Side-chain replacements in a minibinder and its recognition of a bacterial protein

The target is a nucleotidyltransferase substrate binding protein like protein from Bacteroidota.

Target sequence: MEKKYVNNYLEDIQIAINEIDEFFSDVPKTYEEFLSNLILRRAVERNIQIIGESVGRISVLDESITITNARKYMDAGKHITHTYNSLLPDILWSIVINHLPQLKTEVETLLSEKR

Starting binder sequence: DDDDDDDDDEVIESTLSFLESFFEGDEELQELVSEVKELIKNAKLTREEVQSLLRVLARAYQKSEFKNSPISKDEAIAIVKEKIDELKEKKKKQ

The two are predicted to dock like this:
């Protein structure tokens, strides 16, 4: 069912964001730590890849769902998948700090509508 | 065949395309991406030079998104332009 798949992708996004929050639970959430910590960046990048793919699938399955910055997440995910290269650390950091908090709230709202 | 650096060019092009998409709606940053693309195509930049250039572009975007950064968006754009000019002068001597 398309609605069931949309909710699964929304849950994947929620899990991926929560995991990124957990990655920072043991380390300082600072740009310098992020820049110097390759393992942290690789973990964050993997979860952004999941987010981008999930946003893309939601947009195909249900065009009525509006996700702020959806194209930025999808483009980041495509870049990671297509090139097998890390995103530039500044772009990853901007997504984590400036964009993911709003996405987390939007996903929580969308999931609550399913009750 | 003879093009051993096609993989590097493909990665660079993918990164530039991503930055163009990411900078949508910012005409000043879009113009900088165009200048960077022309520089990369017209000059034989090393991998380090390309990465450094892409990093200052990405930082200019970050500064445009974050108003309480220690430098302004205009200063970030000026840093990118200075880097472009520096690389142009360096490569003209070669």
């Amino acid at each position: 069912m398309e609605k069931k798949y949309v909710n699964n992708y929304l849950e994947d996004i929620q899990i991926a964001i929560n995991e990124i929050d957990e990655f920072f639970s043991d380390v300082p959430k600072t740009y310098e730590e992020f820049l110097s910590n390759l393992i942290l960046r690789r973990a964050v990048e993997r979860n952004i890849q999941i987010i981008g793919e999930s946003v893309g699938r939601i947009s195909v399955l249900d065009e009525s769902i509006t996700i702020t910055n959806a194209r930025k997440y999808m483009d980041a995910g495509k870049h990671i998948t297509h090139t097998y290269n890390s995103l530039l650390p500044d772009i990853l950091w901007s997504i984590v700090i400036n964009h993911l908090p709003q996405l987390k709230t939007e996903v929580e709202t969308l999931l609550s509508e399913k009750r | 065949d003879d093009d051993d650096d096609d993989d590097d060019d493909e990665v660079i092009e993918s990164t530039l395309s991503f930055l163009e998409s990411f900078f949508e709606g910012d005409e000043e940053l879009q113009e900088l991406v165009s200048e960077v693309k022309e520089l990369i195509k017209n000059a034989k930049l090393t991998r380090e030079e390309v990465q450094s250039l892409l990093r200052v572009l990405a930082r200019a975007y970050q500064k445009s998104e974050f108003k309480n950064s220690p430098i302004s968006k205009d200063e970030a754009i000026a840093i990118v332009k200075e880097k472009i000019d520096e690389l142009k002068e360096k490569k003209k001597k070669q």

All structures here are computer models, and all effects on binding are predicted from them rather than measured.

Given Val11Glu, Phe18Tyr, Leu19Tyr and Glu24Gln in the binder, the model expects diminished binding. Neither sequence adopts a reliable position on the target, so contacts cannot explain the difference. The starting design remains the incumbent, the best design so far and the parent of the next variant.

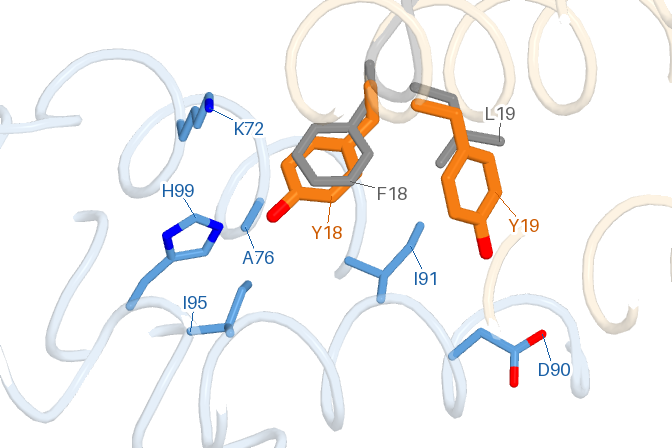
Phe18Tyr and Leu19Tyr near target Lys72, Ile91 and Ile95, with the old binder overlaid on the new pose (old side chains gray, new ones orange, target residues blue). Only one of the repeated predictions is pictured each time, with dashes for its possible hydrogen bonds; only those that persist from model to model count as bonds in the text.

The next variant carries Phe18Arg and Gln62Glu, and its predicted affinity worsens. There is still no dependable complex to interpret, and both replacements are dropped.

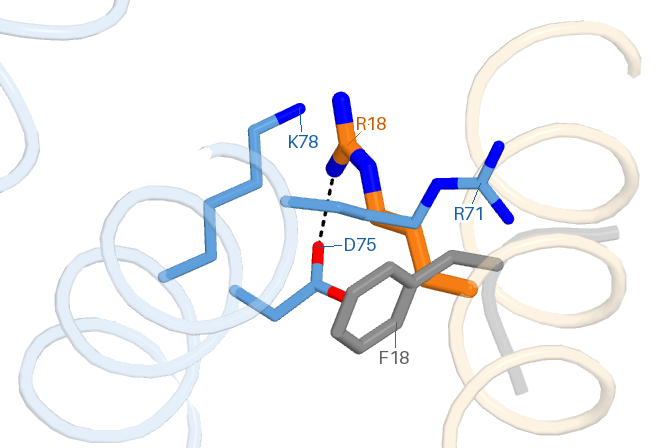
Phe18Arg near target Arg71, Asp75 and Lys78, with the old binder overlaid on the new pose.

Asp7Pro, Val11Ala, Leu54Phe and Phe66Met leave the binder's modelled hold tighter, and this variant becomes the incumbent. A well-defined complex now emerges. Phe54, in the binder's third helix, rests against target Leu88, and Ala11, in the first helix, grazes target Asn85; Pro7 and Met66 make no lasting contact. An aromatic ring against a leucine is a plausible hydrophobic anchor, though the gain belongs to the four replacements together.

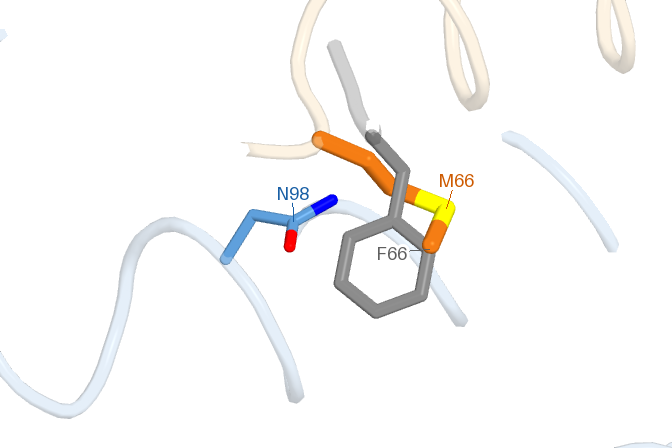
Phe66Met, shown with target Asn98.

Once Glu24Arg, Arg59Pro, Tyr61Asp and Glu65Arg are made, the predicted interaction is severely undermined. In the incumbent, Glu24 and Arg59 form salt bridges with target Arg71 and Asp90, respectively, while Tyr61 lies against target Ile91 and Ser94 and hydrogen-bonds to His99. The variant has no settled pose. Reversed charges, a lost ring and a proline within a helix could all contribute.

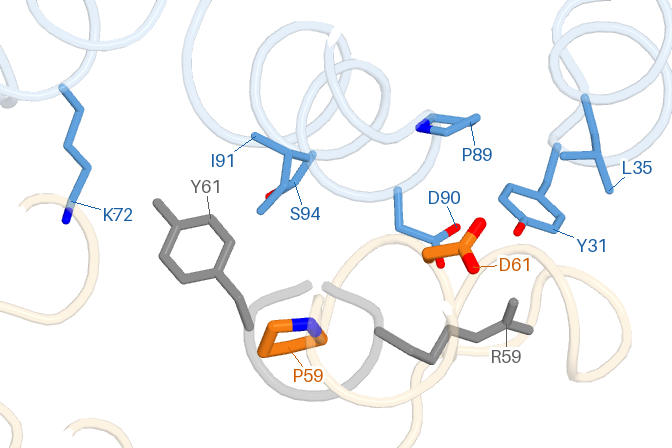
Tyr61Asp and Arg59Pro, overlaid on the earlier pose, near target Tyr31, Asp90, Ile91 and Ser94.

Given only Arg59Ile and Tyr61Gln, the model expects greatly diminished binding. The pose again becomes uncertain. Isoleucine cannot reproduce arginine's polar bonds to target Tyr31 and Asp90, and glutamine lacks tyrosine's broad packing surface. At least one of these third-helix positions appears important.

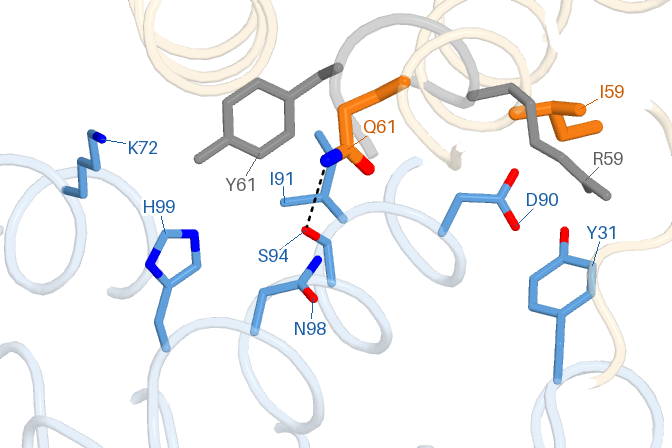
Tyr61Gln and Arg59Ile near target Tyr31, Asp90, Ile91 and His99.

With Ser17Gln and Arg59His, predicted affinity improves, and both are carried forward. Binder position 17 has no persistent contact before or after. His59 gives up arginine's salt bridge and its contacts with target Tyr31, but hydrogen-bonds to target Asp90 through both backbone and side chain. Binder Gln62 also settles against that aspartate. A compact polar residue may therefore serve here without a full positive charge.

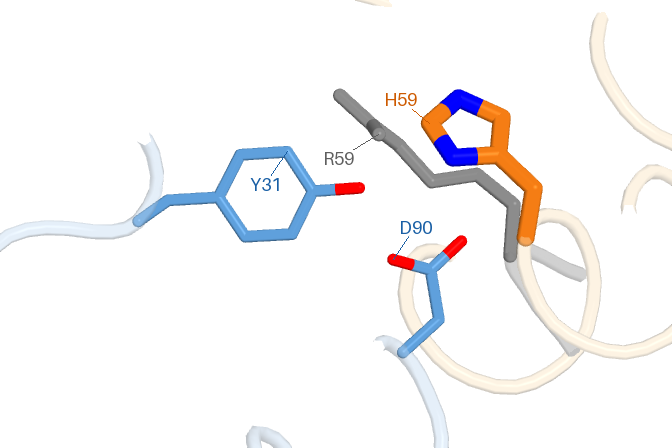
Arg59His beside target Tyr31 and Asp90.

Phe23Leu, Phe54His, His59Tyr and Tyr61Trp leave the computed hold far looser than the incumbent's. No reliable complex remains. Histidine is a more polar partner for target Leu88, and the larger rings at binder positions 59 and 61 may disrupt hydrogen bonds to target Asp90 and His99, but these effects cannot be separated.

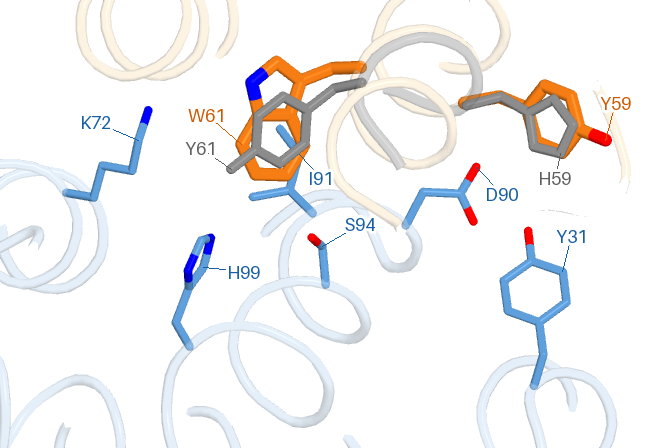
Tyr61Trp and His59Tyr, overlaid on the earlier pose, near target Asp90, Ser94 and His99.

Once Asp1Phe, Ser14Ala, Phe22Glu and Ala58His are made, the predicted interaction is roughly preserved, and the incumbent stays. The binder, however, sits differently. Its residue 22 trades packing against target Lys72, Ile91 and Ile95 for a hydrogen bond to Ser94. Its residue 58 leaves target Leu88 and Ile91 and hydrogen-bonds to Asp90 and the Ser86 backbone. New polar contacts may compensate for lost hydrophobic ones.

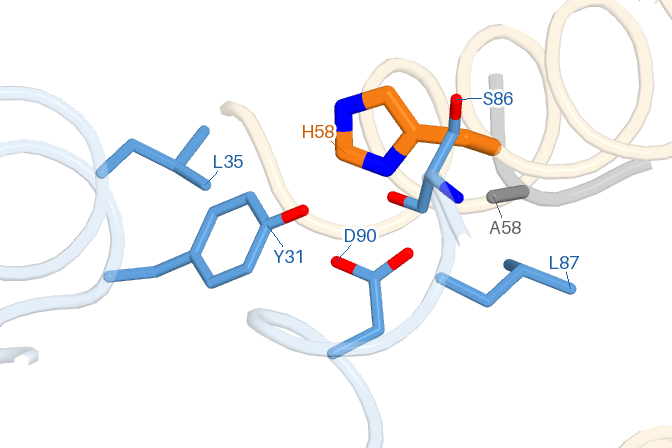
Ala58His near target Ser86, Leu87 and Asp90, with the old binder overlaid on the new pose.

Given Phe22Asp and Arg55Tyr, the model expects much weaker binding. The variant finds no definite placement. Binder Arg55 only brushes target Asp90 in the incumbent, so the likelier cause is the short carboxylate substituted for a ring that covers target Ile91 and Ile95. Unlike the glutamate variant, this one shows no alternative pose.

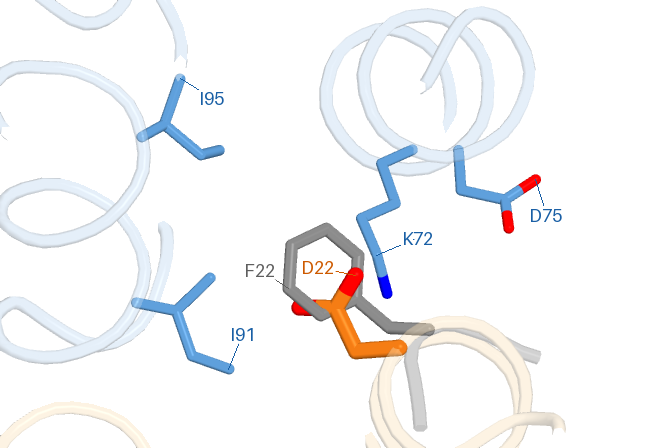
Phe22Asp, overlaid on the earlier pose, near target Lys72, Asp75, Ile91 and Ile95.

A variant with Gln51Ser and Gln62Met shows improved predicted affinity and becomes the incumbent. Binder position 51 loses only a glancing contact with target Asn85. Met62 retains glutamine's packing against target Asp90 and Trp93 and also reaches Tyr31. A flexible, sulfur-containing side chain suits aromatic neighbors, which may explain the pair's advantage.

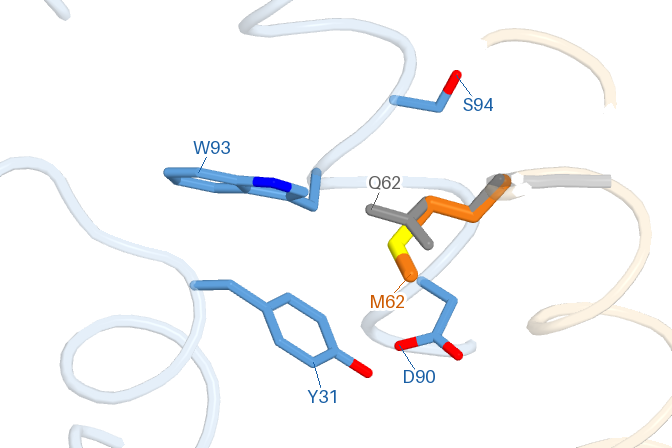
Gln62Met among target Tyr31, Asp90, Trp93 and Ser94.

Thr15Ser, Ala58Leu and Glu65Ala leave the modelled hold much looser. The incumbent's Ala58 fits against target Leu88 and Ile91, where leucine may be too bulky; the histidine tolerated earlier came with a different pose. Glu65Ala also removes a hydrogen-bond partner for target His99. With no trustworthy pose for the variant, either explanation is tentative.

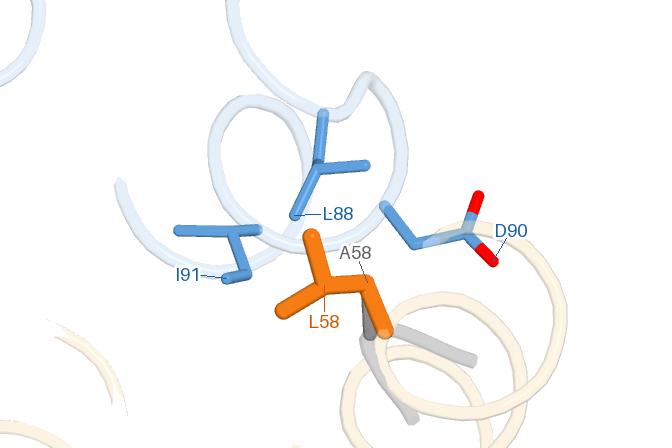
Ala58Leu, overlaid on the earlier pose, beside target Leu88, Asp90 and Ile91.

Once Phe18Leu, Lys63Val and Asp85Glu are made, the predicted interaction is strengthened, and all three are kept. Only residue 18 among them touches the target, where it retains Asp75, Ala76 and His79 and exchanges Ile91 for Leu87. Nearby, binder Ser14 gains a hydrogen bond to target His79, and binder Leu19 and Ser21 meet target Ile91 and Asp75, respectively. Although binder Phe22 loses a backbone hydrogen bond to target Lys72, the smaller leucine may let the first helix seat more evenly.

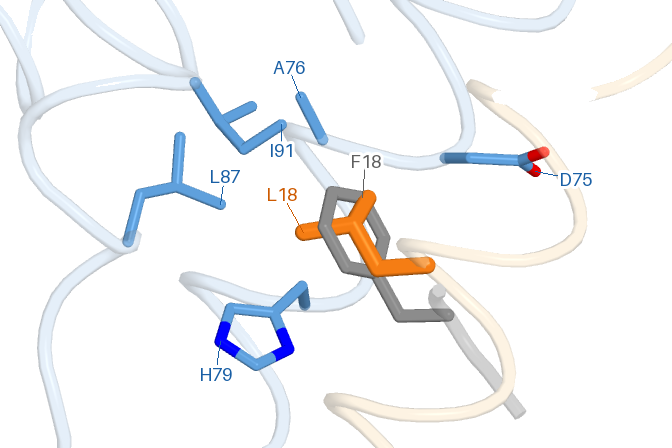
Phe18Leu among target Asp75, Ala76, His79, Leu87 and Ile91.

Given Asp9Glu, Ile12Val and Phe22Met, expected binding is diminished. Binder positions 9 and 12 stay clear of the target. Met22 still meets target Lys72 and Ile91 but misses Ile95, and binder Leu18 slips from target Leu87 to Ile91. Methionine seems to cover this hydrophobic patch less fully than phenylalanine.

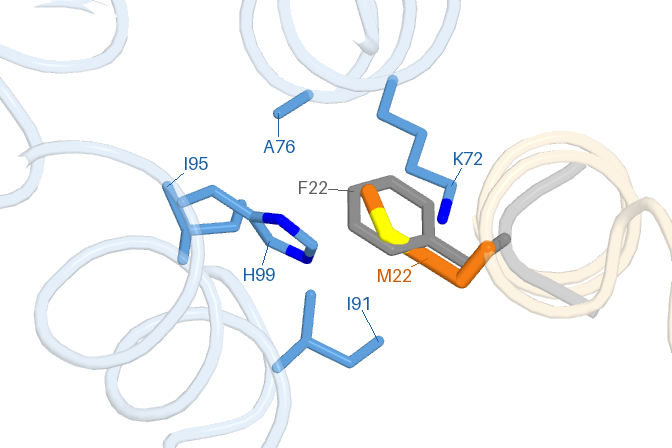
Phe22Met near target Lys72, Ile91 and Ile95.

Phe22Met is next paired with Ser34Glu, and predicted affinity worsens sharply. The contact changes repeat those of the preceding variant, and position 34, in the binder's second helix, has no consistent partner on the target. The contacts do not explain the larger penalty.

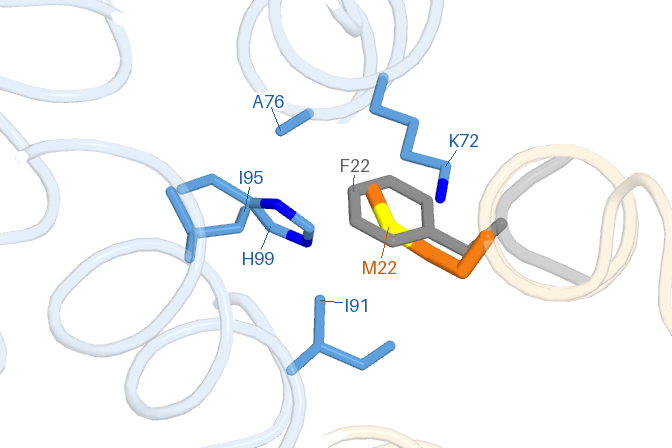
Phe22Met with target Lys72, Ala76, Ile91, Ile95 and His99.

Thr15Ala with Phe22Met leaves the computed hold about as it was, and the incumbent stands. Target Ile95 is again uncovered, and binder Leu19, Phe54 and Ala58 lose packing contacts. However, the backbone of binder Ala15 hydrogen-bonds to target Thr83, and binder Ala11 and Ile12 reach target Tyr84. These gains may offset the losses, so the tie does not show that methionine is harmless.

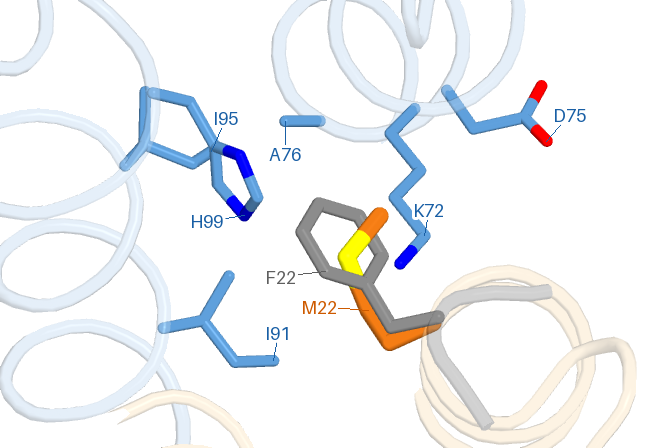
Phe22Met beside target Lys72, Asp75, Ile91 and Ile95.

Once Ser14Asn, Ser21Ala, Glu24Phe and Ala58Gly are made, the modelled interaction is undermined. The pose shifts, and binder Asn14 and several earlier residues engage target His82. Yet Ala21 cannot supply serine's hydrogen bond to target Asp75, and binder Gly58, Leu19 and Phe54 lose their packing against the target's Leu88 and Ile91 patch. The added peripheral contacts apparently fail to repay those central losses.

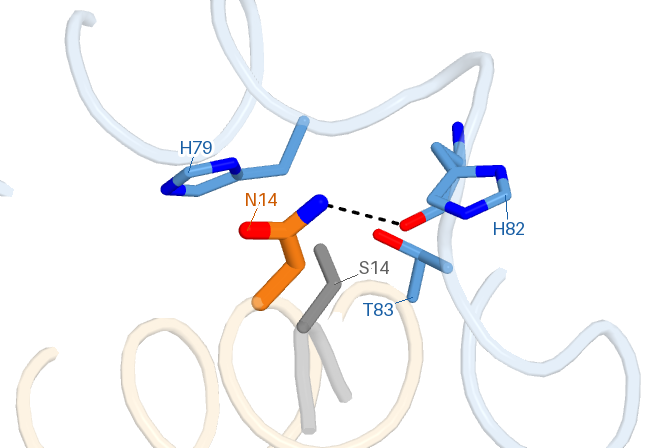
Ser14Asn near target His79, His82 and Thr83.

With Asp6Pro and Arg47Asn, predicted affinity is essentially maintained, and neither is adopted. Binder position 6 lies in a loop with no regular target contact, and Arg47 merely skims target Asn85, so little is at stake at the interface.

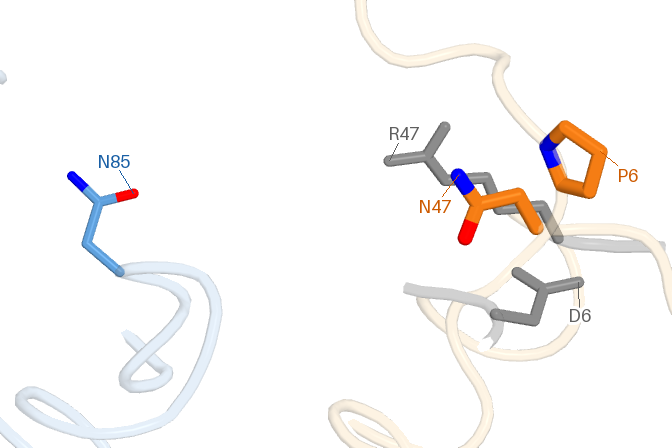
Arg47Asn and Asp6Pro, shown with target Asn85.

Pro7Leu, His59Phe and Met66Phe leave the predicted hold looser. Binder residue 7 remains out of contact, while Phe66 gains packing against target Trp93, Ile97 and Asn98. Phe59 keeps the backbone hydrogen bond to target Asp90 but loses the side-chain one. Placing a nonpolar ring against that carboxylate may cost more than the new packing returns.

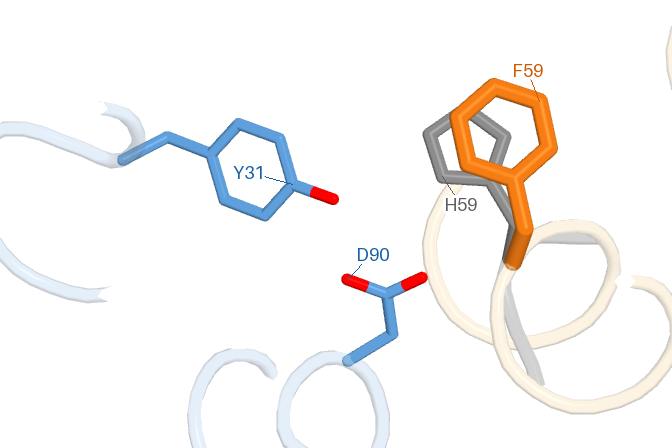
His59Phe beside target Tyr31 and Asp90.

The best design overall is thus the incumbent carrying Asp7Pro, Val11Ala, Ser17Gln, Phe18Leu, Gln51Ser, Leu54Phe, Arg59His, Gln62Met, Lys63Val, Phe66Met and Asp85Glu. It has a confidently modelled interface and is predicted to bind far better than the starting design.

Final binder sequence: DDDDDDPDDEAIESTLQLLESFFEGDEELQELVSEVKELIKNAKLTREEVSSLFRVLAHAYMVSEMKNSPISKDEAIAIVKEKIEELKEKKKKQ

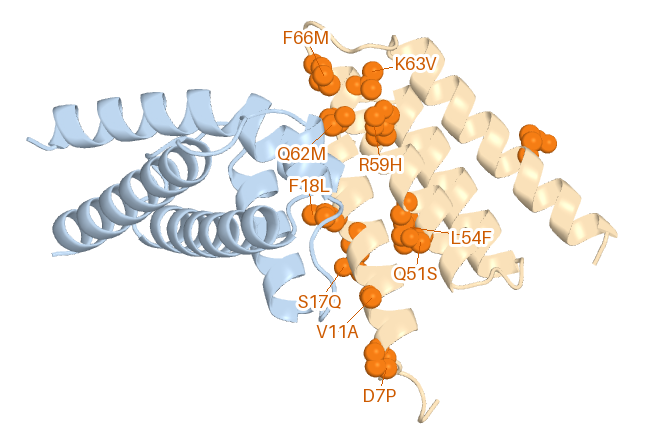
The final complex, with the target pale blue, the binder pale orange and side chains that differ from the start as orange spheres.

The predictions favor a binder whose first and third helices cover the target's hydrophobic Leu87, Leu88, Ile91 and Ile95. That calls for leucines at binder positions 18 and 19, phenylalanines at 22 and 54, and a small alanine at 58. Methionine at 62 suits target Tyr31 and Trp93, while tyrosine at 61 combines packing with a hydrogen bond to target His99. Around this core, the favored side chains are polar: Ser14 for target His79, Ser21 for target Asp75, His59 for target Asp90, and Glu65 for target Ser94 and His99.

The predictions argue against aspartate or methionine at binder position 22, leucine or glycine at 58, proline or hydrophobic side chains at 59, and replacing Tyr61, though each was tested only alongside other replacements. Variants that trade central packing for contacts elsewhere at best match the incumbent, so the favored course is to preserve the core and refine the fit around it.